Designing a minibinder against a Patescibacteria 8-oxo-dGTP diphosphatase

The target is an 8-oxo-dGTP diphosphatase from the Patescibacteria group, or possibly one domain of it: MVIKQYPNVAVKIIIKWKDRILIRRHKNGVFDFPGGRMEFGETVLGALKRELKEELSYNLVKEPRFLDVYNYISKNKKRHSVFLNYILVLKNKPILVDKEGAKNLWLTKQEFISKKIIKEREFLDKIFK

The starting design is a helical minibinder of 82 residues: MSEVERLMEELDKIVAELEKNPENRKEIVKKGAKVAEALITELQETELDKEEHRAAAKKLAKFVKKGGYGKSILEAILDALE

The predicted pose of the binder on its target:
């Protein structure tokens, strides 16, 4: 039996309030944006709604803007993920309740830089514009 | 009267009811949870001015504290007061 491998497709959402962006810090110290793998049969918006409800107890009602696609292939070529990145700009700081043991942090651009959360300077500049 | 204002008033009544009727606490908290959830949803749907947003979050925090909910939801509400 031949097993075909396909890239994972994941949705990520960059949530911005004032000069800050939401980032989640996991127990192992890894930083990640909210989101996750799309399930079979889901729309992109449906996957975003499900992930935000699961991770943050947040009901996504304002439509986020498409930002870009990031194609990630690991150095050993054993992992391949296609990230669909969205951005959501909020007027008011939302009520977010973590449900998965990560810590929700609202960080400035300088804090992203000092903590080395994003290495790609062009992307960092884009999301903090 | 806006939906946010209506829900805030309902939540005030719930808190007052909790103080007056401790023997019915479970049912009052259950009713208040539905009102609080509706108010949170309304805050996510409506771009309020800063003062009204803060007022709603303060009423949510008061109910959550009196209702005996966990520290994490209270902290999330207080964080949103910024």
């Amino acid at each position: 039996m031949v097993i075909k491998q396909y890239p994972n497709v994941a949705v990520k959402i960059i949530i911005k309030w004032k000069d800050r962006i939401l980032i989640r810090r996991h127990k192992n110290g890894v930083f990640d944006f909210p989101g996750g793998r799309m399930e079979f049969g889901e729309t992109v918006l449906g996957a975003l709604k499900r992930e935000l409800k699961e991770e943050l107890s947040y009901n996504l009602v304002k439509e986020p803007r498409f930002l870009d696609v990031y194609n990630y292939i690991s150095k050993n070529k054993k992992r391949h993920s296609v990230f669909l990145n969205y951005i959501l700009v909020l007027k008011n700081k939302p009520i977010l309740v973590d449900k998965e043991g990560a810590k929700n942090l609202w960080l400035t651009k300088q804090e992203f830089i000092s903590k080395k959360i994003i290495k790609e300077r062009e992307f960092l500049d884009k999301i903090f514009k | 009267m806006s939906e946010v204002e209506r829900l805030m008033e309902e939540l005030d009544k719930i808190v007052a009811e909790l103080e007056k009727n401790p023997e019915n606490r479970k049912e009052i908290v259950k009713k208040g949870a539905k009102v609080a959830e509706a108010l949170i949803t309304e805050l996510q749907e409506t771009e309020l001015d800063k003062e009204e947003h803060r007022a709603a979050a303060k009423k949510l925090a008061k109910f959550v504290k009196k209702g005996g909910y966990g520290k994490s939801i209270l902290e999330a509400i207080l964080d949103a007061l910024e």

The site consists mostly of target loops. One stretch runs from Ser57 to Lys62 and another from Lys91 to Asp98, with Trp17, Lys18 and Trp106 nearby. Together they offer lysine charges, exposed backbone groups and the hydrophobic side chains of Val61, Ile95 and Val97. The binder faces them with helices 2, 3 and 4 and the loop between helices 2 and 3.

All structures and effects on binding described here come from computation, not experiment. Each mutant carries one mutation in the binder and is compared with the parent, meaning the best design so far.

1. L48F is predicted to destabilize the complex. Leu48 lies in the binder's loop after helix 2, where its backbone hydrogen-bonds to target Lys91 and Asn92. Phenylalanine has the same backbone groups, yet the mutant cannot be placed reliably on the target. Its rigid ring may disturb the shape of the loop. The starting design remains the parent.

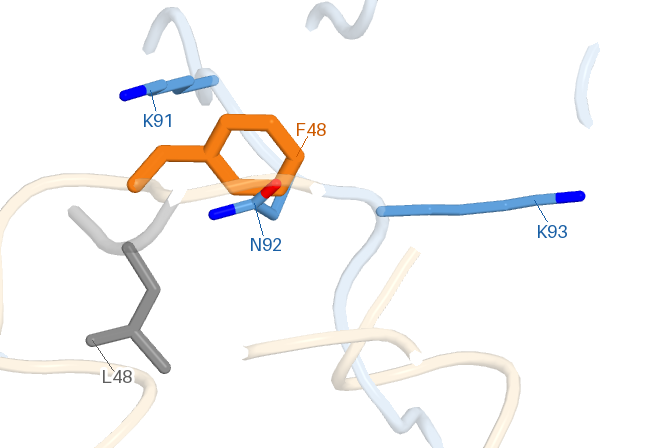
L48F laid onto the parent's pose near target Lys91, Asn92 and Lys93, with the old side chain gray, the new one orange and target residues blue. Throughout, dashed lines are the polar contacts of just the one model drawn; a bond that most other predictions lack is treated as absent in the text.

2. If tested, T41I should come out about level with the parent. Thr41, on binder helix 2, only grazes target Asn59, and isoleucine does the same. Trading a hydroxyl for more hydrocarbon seems to matter little at the edge of the interface. The mutation is not kept.

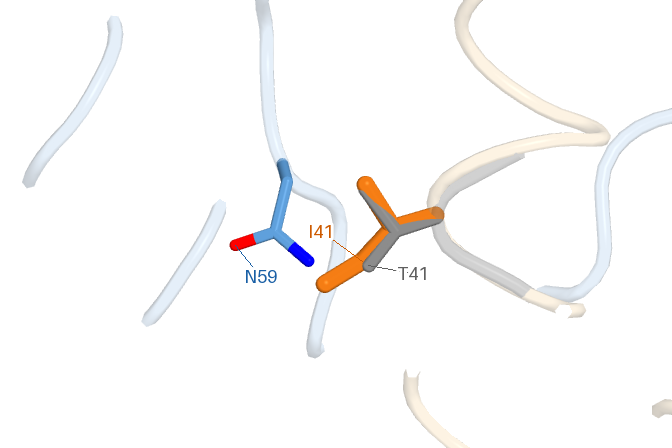
T41I beside target Asn59.

3. D79W is predicted to make a poorer binder than the parent. Asp79, on binder helix 4, rests against target Lys93 and forms a salt bridge with it. Tryptophan removes the negative charge and adds a large ring, and the mutant finds no dependable binding position. Either change could be responsible. Asp79 stays.

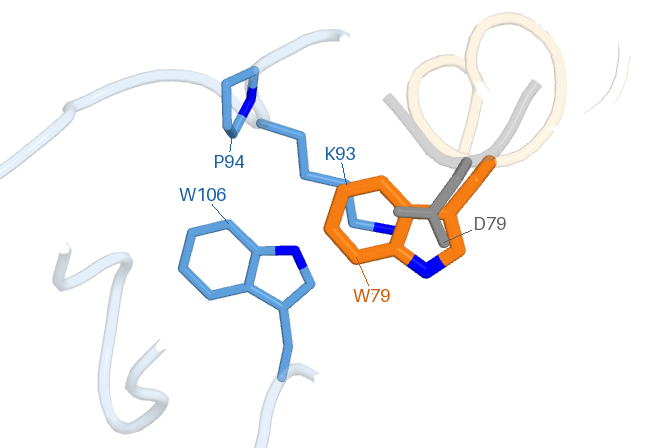
D79W near target Lys93, Pro94 and Trp106.

4. E45T tightens the binder's modelled hold on the target. On binder helix 2, both glutamate and threonine pack against target Val61, but a short, branched, uncharged side chain is plausibly the better partner for valine. The neighboring binder residue Gln44 also trades its packing on target Asn59 for hydrogen bonds to that side chain and to the backbone of target Ile95. This mutant becomes the parent.

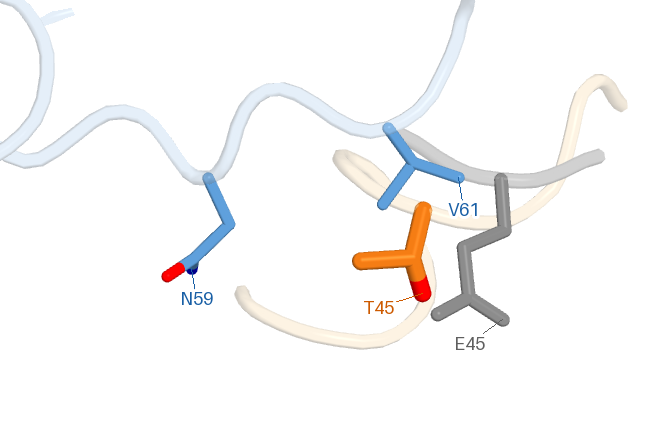
E45T with target Asn59 and Val61.

5. Carrying T41N, the binder is expected to bind about as well as the parent. Where threonine hardly reaches target Asn59, asparagine hydrogen-bonds to it. Meanwhile binder Gln44 loses its bonds to the Asn59 side chain and to the backbone of target Ser57 and Ile95. The gain and the losses may cancel, so a new hydrogen bond should be judged together with its surroundings. Thr41 stays.

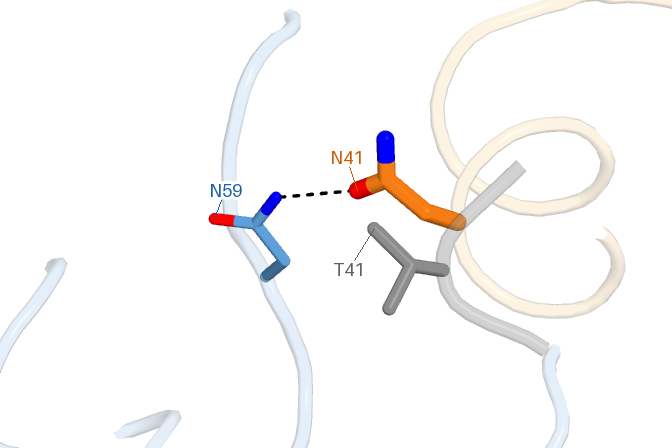
T41N beside target Asn59.

6. The computed verdict on A80S is that it makes little difference. Ala80, near the end of binder helix 4, packs against target Ile95, and serine preserves that contact. The two are close in size, and the position apparently tolerates an added hydroxyl without profiting from it. The parent is retained.

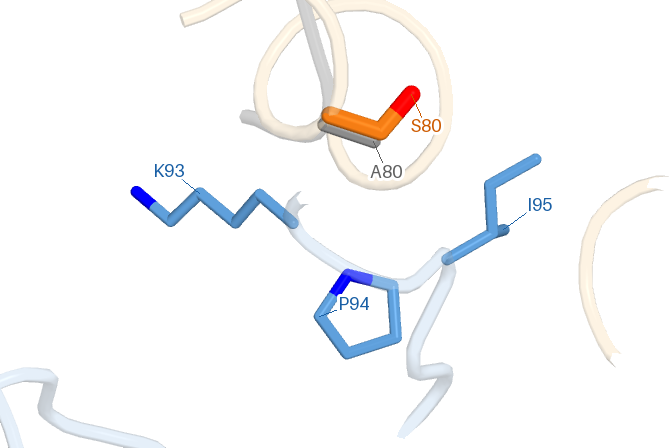
A80S with target Lys93, Pro94 and Ile95.

7. I77L is predicted to make the complex less stable. Ile77, on binder helix 4, also presses against target Ile95, whereas the leucine mutant has no well-defined placement on the target. Leucine is the same size and similarly hydrophobic but branches one carbon farther from the backbone, which suggests that exact shape matters here. Ile77 stays.

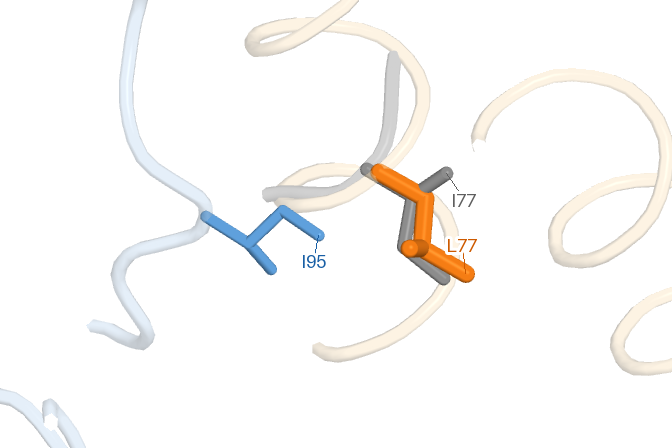
I77L beside target Ile95.

8. In a test, K50E would be expected to finish ahead of the parent. Lys50, on binder helix 3, holds a positive charge close to target Lys18. Glutamate turns this like-charge pairing into a salt bridge, the likely source of the gain. Elsewhere, binder Asp79 exchanges its packing on target Lys93 for a hydrogen bond from its own backbone to that residue. K50E joins E45T in the parent.

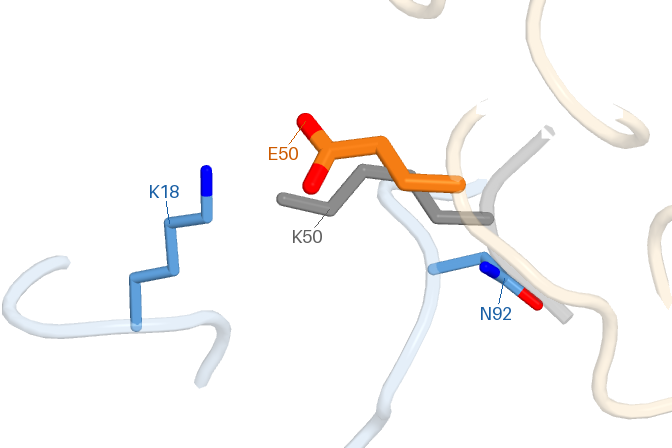
K50E with target Lys18 and Asn92.

9. Against the parent, Q44L is predicted to give a far poorer binder. Gln44, on binder helix 2, hydrogen-bonds to the backbone of target Ser57, Asn59 and Ile95 and to the Asn59 side chain. It also packs on target Tyr58 and bonds to it through its own backbone. Leucine has no amide to link the target's loops in this way, which probably explains why no reliable complex emerges. Gln44 stays.

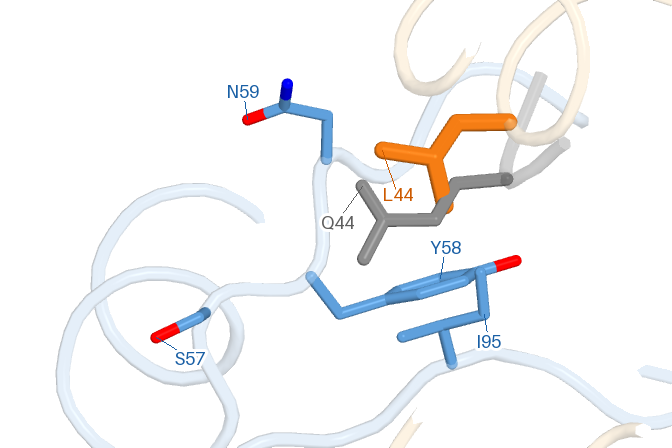
Q44L among target Ser57, Tyr58, Asn59 and Ile95.

10. S72N leaves the predicted grip on the target tighter. Ser72, on binder helix 4, just brushes target Val97, and the longer asparagine brushes both Val97 and Asp98. Its amide may bring a polar group within useful reach of this loop, but such light contacts do not establish the cause. The mutation is carried into the parent.

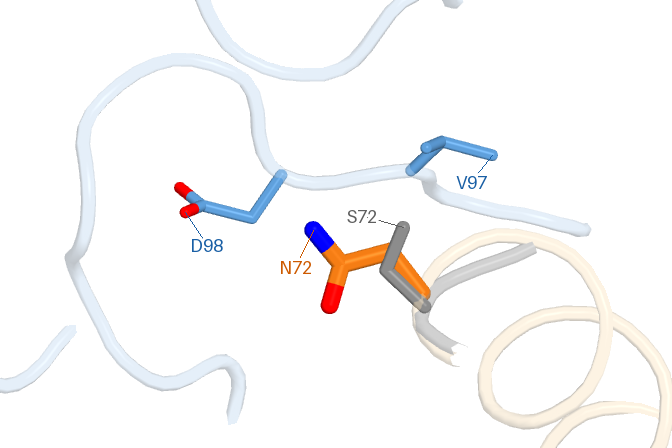
S72N near target Val97 and Asp98.

11. With A76M, the binder is computed to be severely impaired in binding. Ala76, on binder helix 4, packs against target Val97, and methionine still does. The contacts therefore show no obvious loss. One reasonable inference is that the helix lies close enough to the target that a methyl group fits and a long side chain crowds it. Ala76 stays.

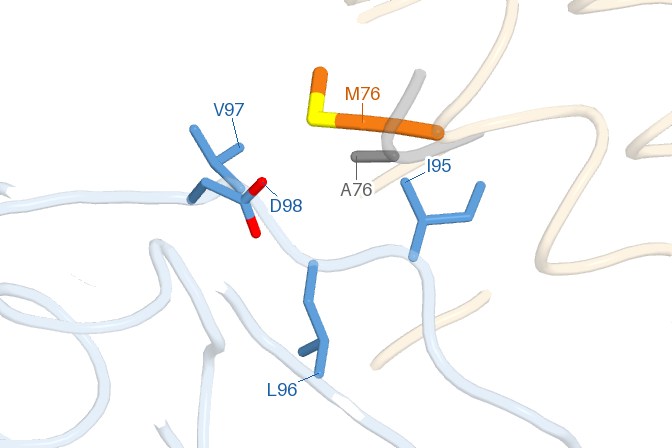
A76M next to target Ile95, Leu96, Val97 and Asp98.

12. E47D is predicted to be detrimental. Glu47, in the binder loop after helix 2, forms a salt bridge with target Lys62 and lies against target Lys91. Aspartate keeps both interactions. Being one carbon shorter, it may make them with poorer geometry, though the contacts alone do not show this. The parent keeps glutamate.

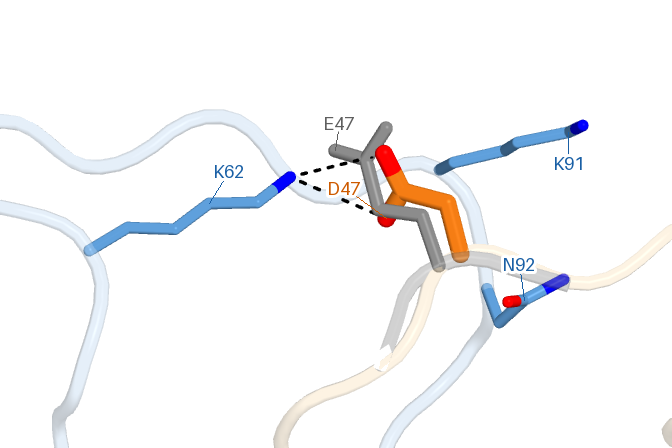
E47D with target Lys62, Lys91 and Asn92.

13. L48W destabilizes the modelled complex. Like leucine, tryptophan leaves the binder's loop backbone bonded to target Lys91 and Asn92. However, binder His53 loses its hydrogen bond to the backbone of target Lys93, while binder Ile73 gains packing on target Val97. Taken with L48F, this suggests that the loop accommodates aromatic bulk poorly. Leu48 stays.

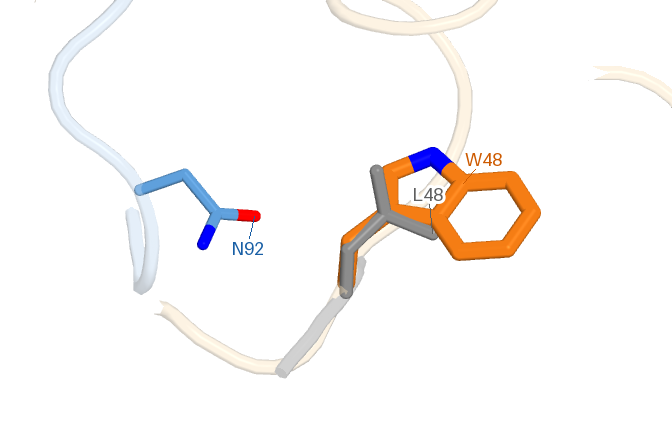
L48W beside target Asn92.

14. If I73V is tested, it should come out ahead of the parent. In the current parent, Ile73 on binder helix 4 makes only glancing contact with target Val97, as does the valine that replaces it. Removing one carbon might let the helix settle more comfortably, but the contacts leave the gain unexplained. I73V enters the parent alongside E45T, K50E and S72N.

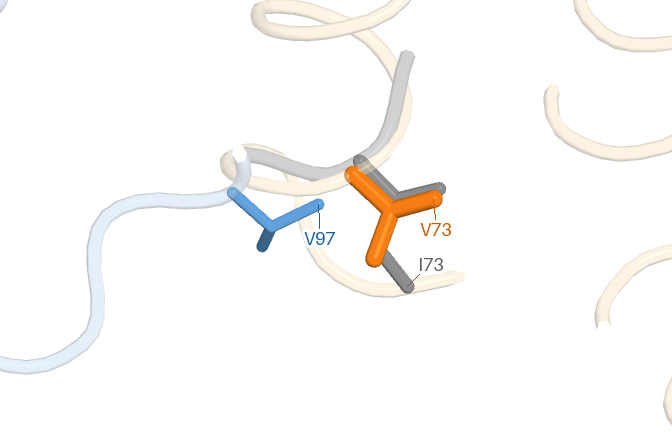
I73V near target Val97.

15. T45Y is predicted to leave the binder much weaker than the parent. Tyrosine, like threonine, packs on target Val61, but binder Gln44 loses its hydrogen bond to the backbone of target Ile95. That bond appeared when threonine replaced glutamate. Both longer side chains thus do worse than threonine, perhaps because a compact residue lets helix 2 seat Gln44 properly. Thr45 stays.

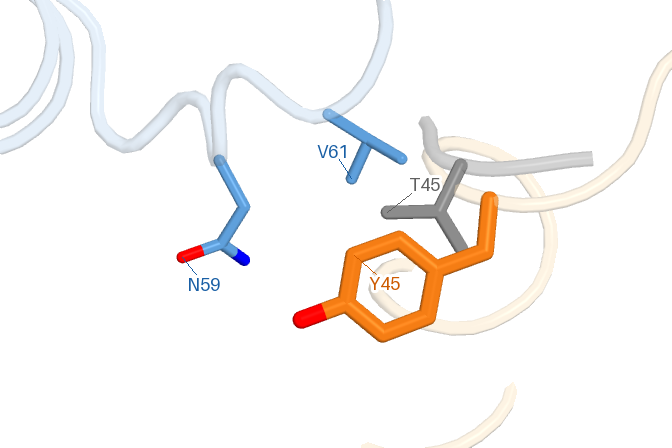
T45Y with target Asn59 and Val61.

16. I77P makes the computed hold on the target far looser. The parent's Ile77 packs on target Ile95, while the proline mutant cannot be docked with any certainty. Proline changes the contact surface and lacks the backbone NH that a helix needs, so it may also distort binder helix 4. With leucine falling short too, isoleucine is retained.

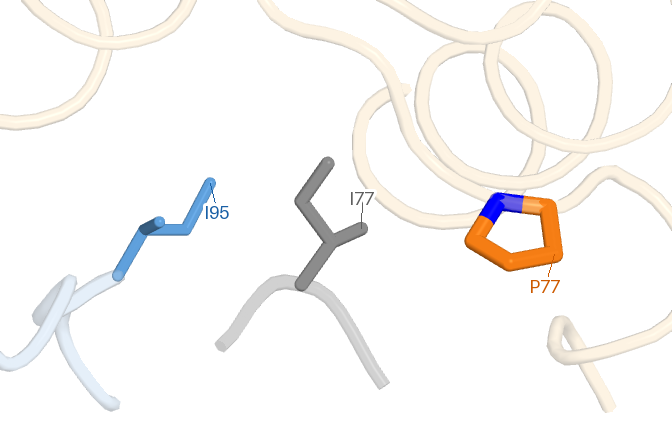
I77P laid onto the parent's pose beside target Ile95.

17. Carrying T46S, the binder is expected to be greatly impaired in binding. Thr46, in the loop after binder helix 2, scarcely meets target Asn92, and serine makes no consistent target contact. Binder Glu47 gains a backbone hydrogen bond to target Lys91, but binder Ile40 loses its packing on target Ile95. Threonine's methyl group may help set the loop and the adjoining helix in place. Thr46 stays.

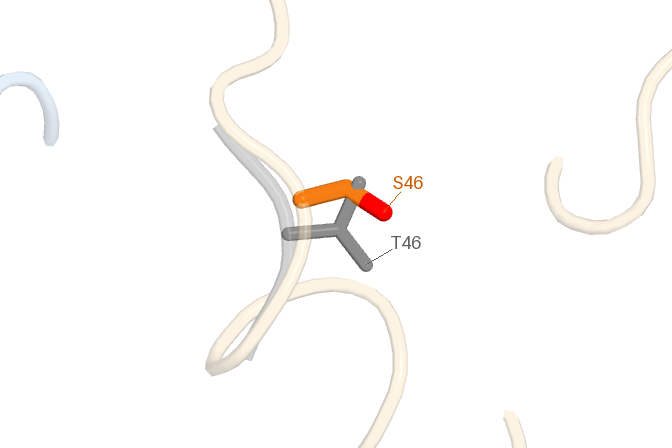
T46S, with no target residue close enough to be drawn.

18. The prediction for L60Q is strongly detrimental. Leu60, on binder helix 3, is only just in touch with target Ile95, and so is glutamine. This contact does not account for so large an effect. Leucine may support the binder's own hydrophobic packing, or a polar amide may be unwelcome near Ile95. The mutation is dropped.

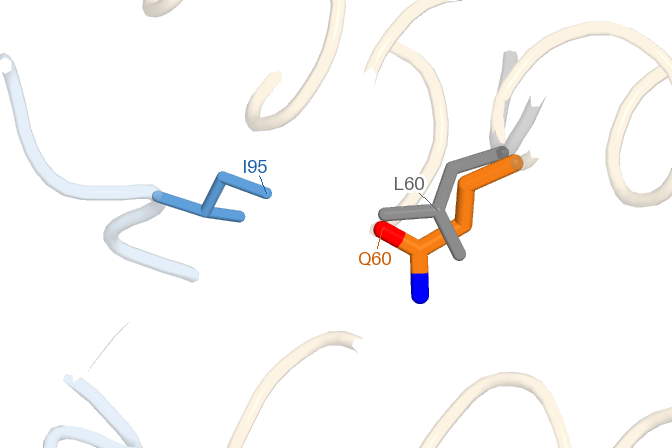
L60Q near target Ile95.

19. Q44R is predicted to destabilize the complex severely. The parent's Gln44 packs on target Tyr58 and hydrogen-bonds to target Ser57, Asn59 and Ile95, whereas the arginine mutant has no trustworthy binding position. Arginine donates hydrogen bonds, but it is longer, charged and without glutamine's accepting oxygen. Together with Q44L, this points to a need for both the reach and the chemistry of glutamine. The parent stands.

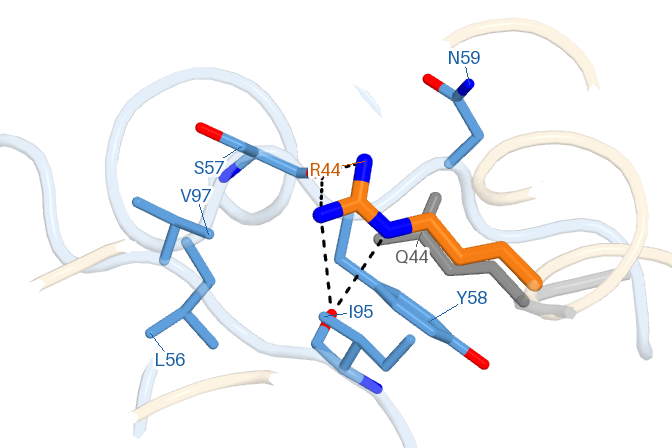
Q44R among target Leu56, Ser57, Tyr58, Asn59, Ile95 and Val97.

The best design overall carries E45T, K50E, S72N and I73V, and is predicted to bind far better than the starting design: MSEVERLMEELDKIVAELEKNPENRKEIVKKGAKVAEALITELQTTELDEEEHRAAAKKLAKFVKKGGYGKNVLEAILDALE

Its interface is modelled with confidence. In this complex, binder Asn72 hydrogen-bonds to the backbone of target Asp98, and binder Asp79 adds a hydrogen bond to target Trp106.

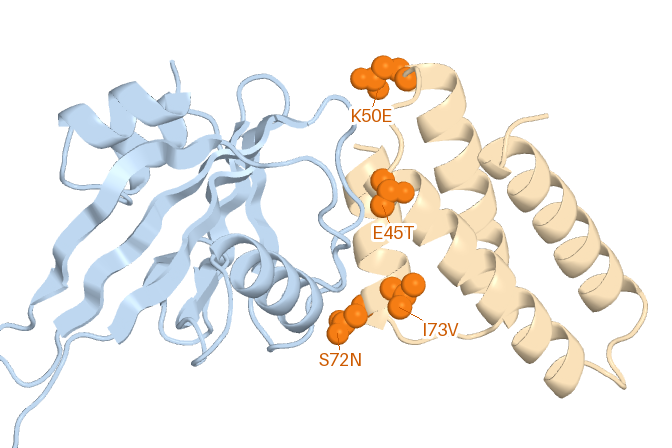
The whole final complex, with the target pale blue, the binder pale orange and the side chains that differ from the start shown as orange spheres.

For this target, the predictions favor a polar anchor next to a closely fitted hydrophobic patch. The anchor is binder Gln44, whose amide links target Ser57, Asn59 and Ile95, helped by a compact threonine at binder position 45 against target Val61. The patch centers on target Ile95, which binder Ile40, Leu43, Ile77 and Ala80 cover, and extends to target Val97, which meets binder Ala76. Small side chains suit binder positions 76 and 80, isoleucine suits 77, and asparagine and valine are preferred at 72 and 73.

Around these, the predictions favor acidic groups facing the target's lysines: binder Glu47 for Lys62, Glu50 for Lys18 and Asp79 for Lys93. Binder Leu48 supplies backbone hydrogen bonds to target Lys91 and Asn92. Binder Thr46 and Leu60 are worth keeping despite their faint contacts, while position 41 tolerates both isoleucine and asparagine without gain.

The changes to avoid, by these predictions, are replacing Gln44, adding bulk at binder positions 45, 48, 76 or 79, putting proline at 77 and facing target Lys18 with a positive charge. Even conservative swaps call for caution, since T46S, E47D and I77L all weaken predicted binding.